Side-chain replacements in a minibinder against a bacterial glyoxalase-family protein

The starting design is a 78-residue helical minibinder set against a bacterial glyoxalase/fosfomycin resistance/dioxygenase domain-containing protein. Its first helix lies across strands and adjoining loops of the target and supplies most of the interface, while its second helix and its N-terminal loop add contacts at one side. Nothing here is measured in a laboratory: structures and outcomes alike are computed.

Target sequence: MARLSYVIKFVADMDRAVAFYSETFGFAVKMTSPFWSEVDTGETVLALHPASAENPAGSCQLGFNLDDLRGFYEAGKVTFTAPPKEQHGTLLARMLDCEGAQVSLSG

Starting binder sequence: SNSDFSAPPRSREQLREKMKAVYRLEMKLWIYRLDDPEAAEEFKEYIIKNAEKLREAAREYGDKEVERQAEELIEELR

On the first helix, binder R24, L25 and K28 face a patch formed by target M31, S33, W36 and E38, with both basic residues making salt bridges to E38. Binder Y23 and E26 meet target H88, W30 rests against target L92 and its neighbours, and D35 pairs with target R94. Binder Y32, E42, F43 and Y46 gather around target F35. Each design below is made from the best design so far and compared with it.

W30F probably leaves the binder's predicted hold on the target about as tight as at the start. Tryptophan at this first-helix position lies against target A82, K85, L92 and A93, and phenylalanine keeps all but A82. Elsewhere, binder F5 reaches target S33 and binder Y32 hydrogen-bonds to the backbone of target F35. The smaller ring appears adequate but brings no advantage, so W30 stays.

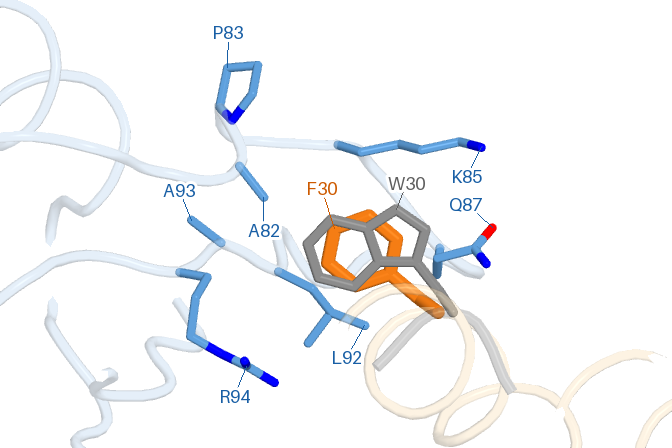
W30F near target A82, K85, L92 and A93, with the old side chain in gray, the new one in orange and target residues in blue. Throughout, dashed lines are the polar contacts of just the one model drawn; the text counts only contacts that most of the models share.

In silico, S3W/Y46V should lower affinity for the target. In the binder's loop, W3 keeps the serine's contact with target M31 and adds a hydrogen bond to the backbone of target K30. On the second helix, Y46 spans target S33, P34 and F35, whereas valine reaches only F35; binder L25 also loses target S33. The lost packing may outweigh the new bond, although this design alone cannot separate the replacements. Neither is kept.

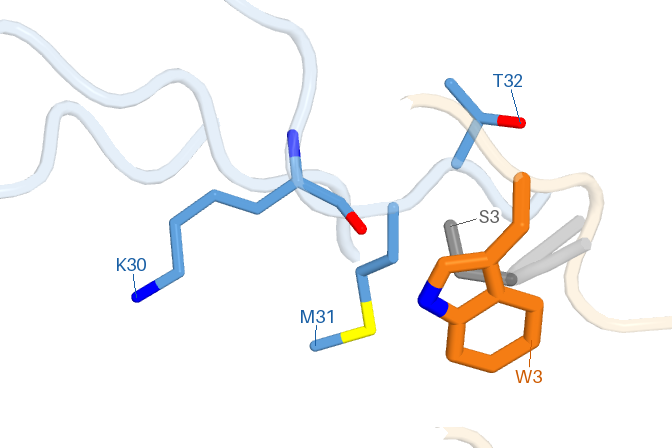
S3W beside target K30, M31 and T32.

With E42D, predicted binding holds steady against the starting design. Both acids touch target F35 from the second helix, so shortening the side chain by a methylene group seems to cost nothing at this contact. E42 is retained.

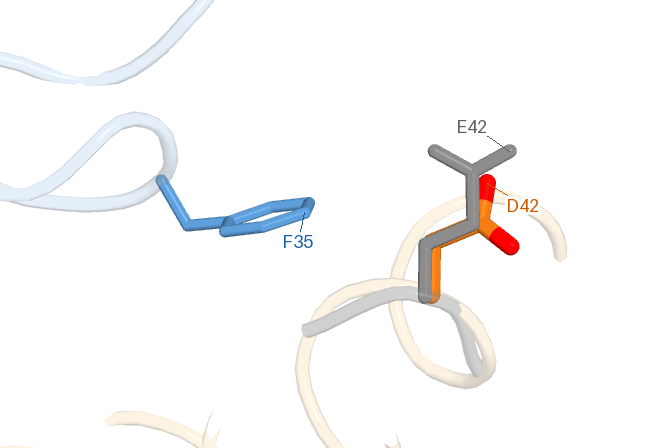
E42D beside target F35.

Y46S is predicted to render the binder less potent at binding the target. Serine still touches target F35 but gives up S33 and P34, and binder L25 again parts from target S33. Aromatic rings commonly pack well against proline, and a small hydroxyl-bearing side chain offers no comparable surface, which may explain the decline. The tyrosine stays.

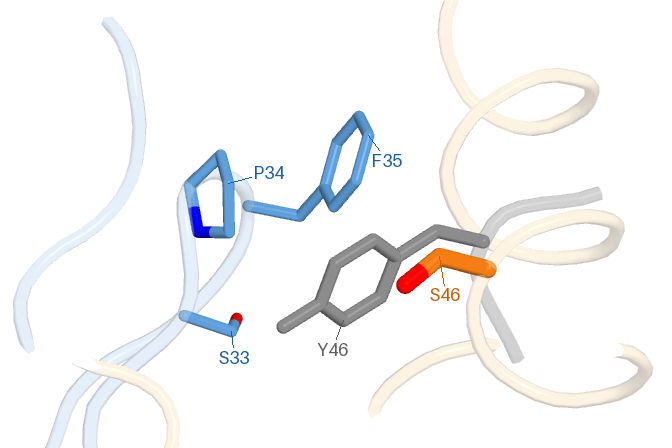
Y46S with target S33, P34 and F35.

After W30V, the modelled binder holds on to the target about as tightly as the starting design does. Valine keeps target L92 and picks up Q87 while losing A82, K85 and A93, and binder E26 gains a hydrogen bond to target Q87. Either the new contacts compensate or the broad indole contributes less than its size suggests. The replacement is not carried forward.

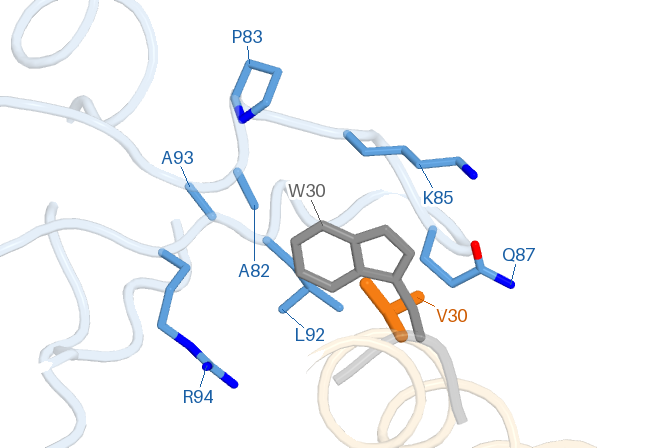
W30V among target A82, K85, Q87, L92 and A93.

For the I31E variant, the computed verdict is an equivalent binder. I31, on the first helix, only grazes target Y6, R94 and S104, while glutamate forms a hydrogen bond to S104. Binder Y32 gains its bond to the target F35 backbone but leaves target P50, binder L25 leaves target S33, and binder K28 loses its salt bridge to target E38. Gains and losses may cancel, and I31 remains.

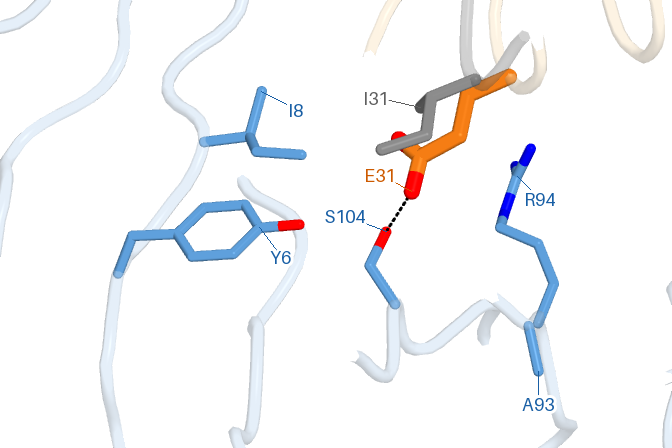
I31E near target Y6, R94 and S104.

K28F probably leaves predicted binding just as tight. The first-helix lysine lies on target W36 and pairs with E38; phenylalanine keeps W36 and trades the salt bridge for contact with target Y6. Binder R24 settles against target E38 and is no longer near the like charge of target K30, while binder L25 loses target S33. A positive charge thus seems dispensable at position 28, but the ring offers no net gain and is not adopted.

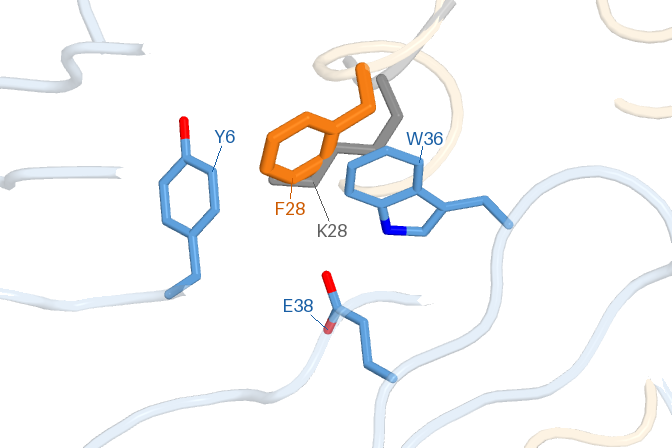
K28F with target Y6, W36 and E38.

In silico, Y46T should reduce affinity relative to the starting design. Threonine touches target F35 alone, leaving the tyrosine's contacts with S33 and P34 unmade. Binder R24 also loses both its salt bridge to target E38 and its proximity to target K30. As with serine, a hydroxyl apparently cannot stand in for the ring, and the design is set aside.

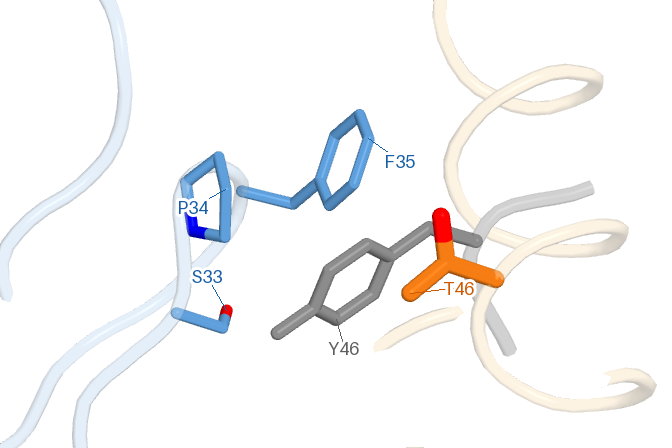
Y46T with target S33, P34 and F35.

With Y46V alone, predicted binding deteriorates. Contact again shrinks to target F35, and this time binder K28 loses its salt bridge to target E38. The secondary changes differ among serine, threonine and valine, so their shared failure to cover target S33 and P34 is the likeliest cause. Y46V could therefore account for the earlier S3W/Y46V result without any harm from W3. Y46 is retained.

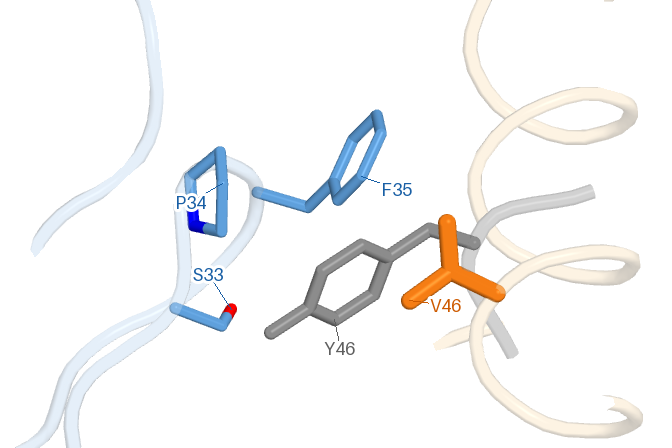
Y46V with target S33, P34 and F35.

Y32W may be expected to leave the binder equally potent at binding the target. From the first helix, tryptophan covers target F35, H49 and P50 as tyrosine does, and adds a hydrogen bond to the F35 backbone. Binder F5 also comes against target M31 and S33. The site accommodates the larger ring, yet the added contacts bring no evident benefit, and the starting design remains the best so far.

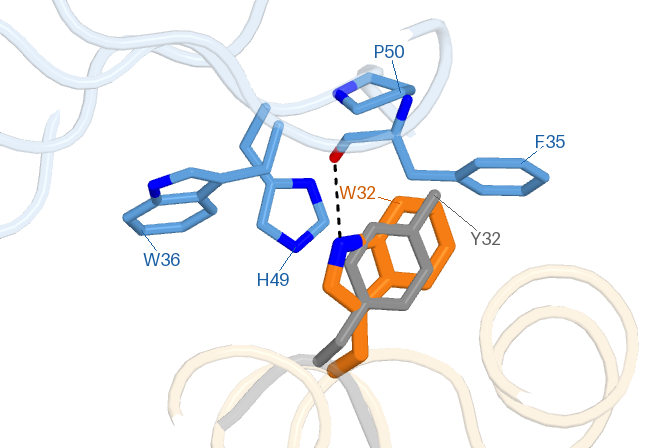
Y32W among target F35, W36, H49 and P50.

After K28V, the binder is predicted to hold on to the target more tightly than the starting design does. Valine stays on target W36 and gives up the salt bridge to E38. Binder R24 packs against target E38, clear of target K30, binder Y32 bonds to the target F35 backbone, and binder L25 loses target S33. Each of these secondary changes also occurs in designs with unchanged outcomes, so none explains the result alone. A compact hydrophobic group may simply fit against the indole of target W36 better than a long lysine or a bulky phenylalanine. K28V is carried forward.

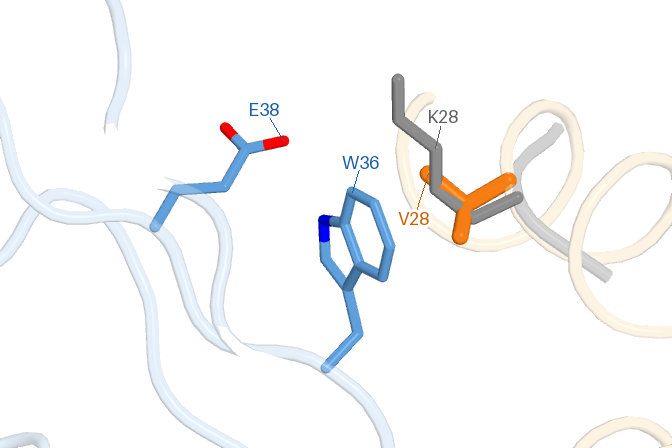
K28V beside target W36 and E38.

For L73I, made on the K28V design, the computed verdict is an equivalent binder. Leucine at this third-helix position has no consistent contact with the target, and isoleucine merely brushes target H88. An exchange of isomers at the fringe of the interface plausibly matters little, and it is not kept.

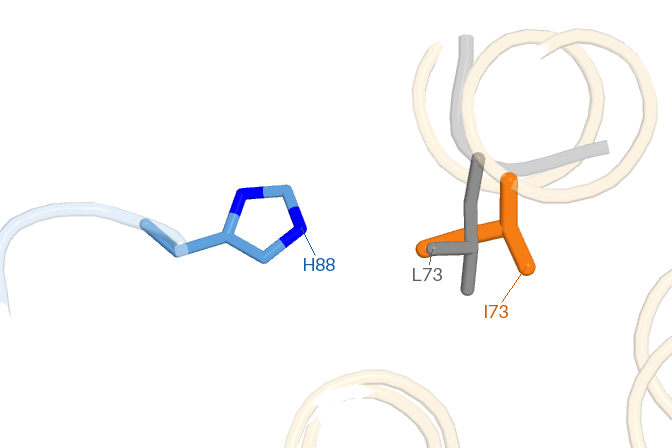
L73I near target H88.

F5V probably leaves the modelled binder gripping the target more tightly than the best design so far. In the N-terminal loop, phenylalanine touches target S33. Valine lies against both M31 and S33 of the target, and its backbone hydrogen-bonds to that of target T32; binder A21 also gains target M31. Beta-branched residues favor extended conformations, so valine may help the loop lie alongside the target strand. F5V joins K28V.

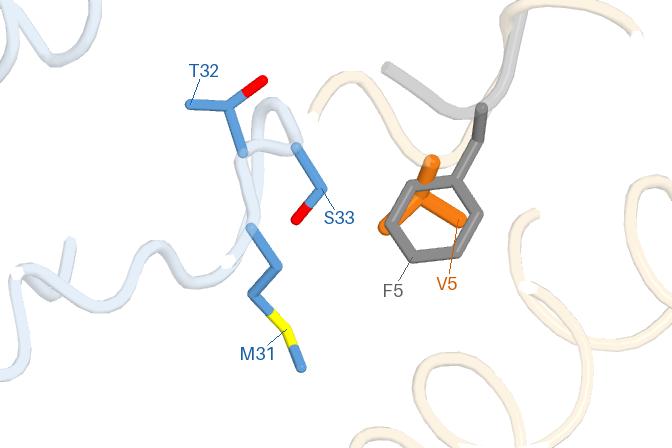
F5V alongside target M31, T32 and S33.

In silico, R24T should raise affinity over the F5V/K28V design. Arginine extends from the first helix to target M31 and E38, forming a salt bridge with the latter, whereas threonine keeps only M31. Binder L34 also loses target R94. Since contacts are only lost, they do not explain the gain. One possibility is that the ion pair never repays the cost of ordering and desolvating a long charged side chain. R24T is carried forward.

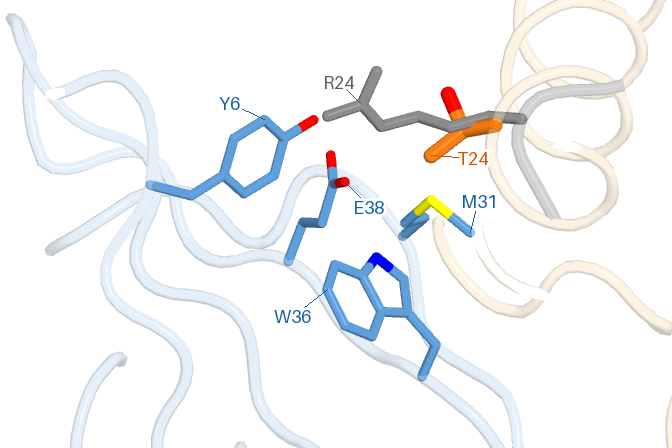
R24T with target Y6, M31, W36 and E38.

With E26D/F43L, predicted binding improves over the best design so far. On the first helix, aspartate preserves the glutamate's hydrogen bond to target H88, packs against that histidine as well, and adds a backbone-mediated hydrogen bond with target Q87. On the second helix, leucine touches target F35 as phenylalanine does. The shorter acid may suit the spacing to the target's Q87 and H88, but neither replacement is tested alone, so the credit belongs to the pair. Both are kept.

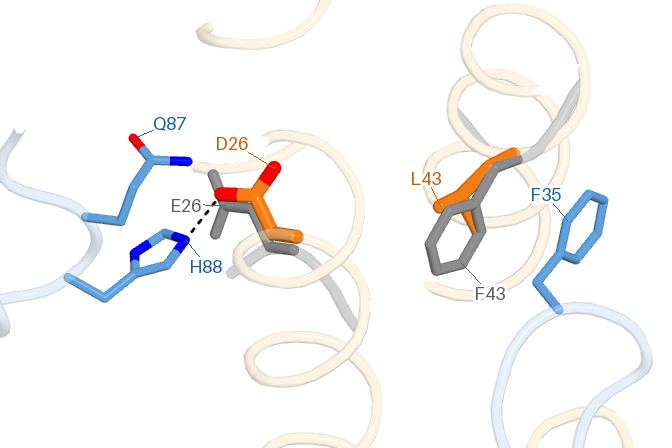
E26D/F43L with target F35, Q87 and H88.

S3Q/W30F is expected to leave the binder about as potent as the best design so far. By now binder S3 lies against target V29 and M31 and shares a backbone hydrogen bond with target T32. Glutamine keeps that bond and V29, exchanging M31 for target K30. Binder F30 retains target L92 and A93 and swaps A82 for K85. Binder D26 gains a hydrogen bond to target Q87, while binder R33 comes near the like charge of target K85. The preserved backbone pairing and hydrophobic contact may be what matters, and neither replacement is adopted.

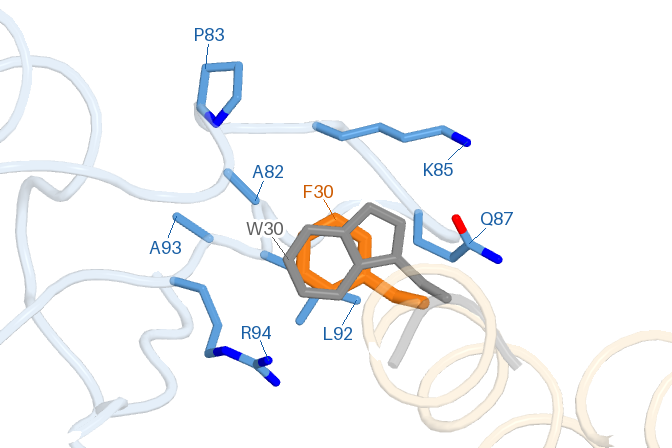
W30F near target A82, K85, L92 and A93.

After E76Q, the modelled binder holds on about as tightly as the best design so far. Both glutamate and glutamine only skim target H88 from the third helix, which suggests that the charge here has little bearing on the interface. E76 stays.

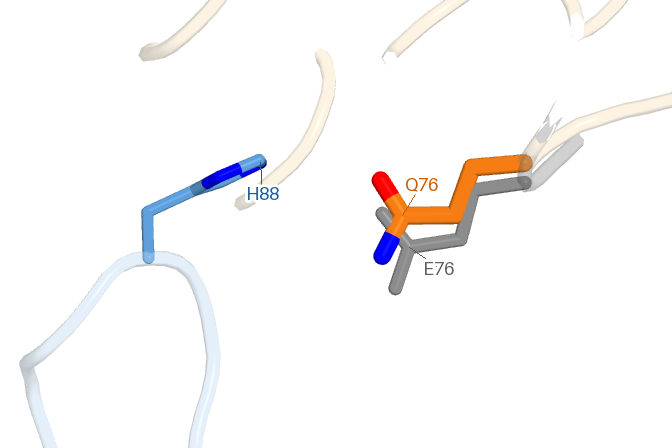
E76Q near target H88.

The best design overall is F5V/R24T/E26D/K28V/F43L. It is predicted to bind far better than the starting design, and its interface is modelled with confidence.

Final binder sequence: SNSDVSAPPRSREQLREKMKAVYTLDMVLWIYRLDDPEAAEELKEYIIKNAEKLREAAREYGDKEVERQAEELIEELR

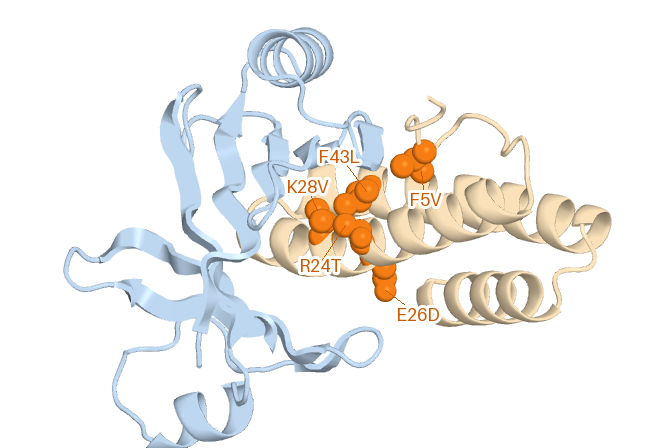
The whole final complex, with the target in pale blue, the binder in pale orange and the side chains that differ from the start as orange spheres.

Taken together, the predictions favor a binder that closely follows the target from V29 to W36. The binder's loop pairs with the backbone of target T32 through positions 3 and 5, and valine is preferred to phenylalanine at 5. On the first helix, compact threonine at 24 and valine at 28 suit target M31 and W36 better than long basic residues, with binder A21 and L25 completing the patch. Salt bridges to target E38 are not needed. Around target F35, the favored arrangement has an aromatic residue at binder position 32, either acid at 42 and tyrosine at 46, whose ring also covers target S33 and P34. Leucine at 43 is favored in combination with aspartate at 26, which engages target Q87 and H88.

Binder position 30 accepts tryptophan, phenylalanine or valine against target L92, and binder D35 retains a salt bridge to target R94, although its importance is untested. The conservative replacements at peripheral positions 73 and 76 make no evident difference. What the predictions disfavor is a small side chain at position 46, or a return to arginine at 24 and lysine at 28 for the sake of charge pairing.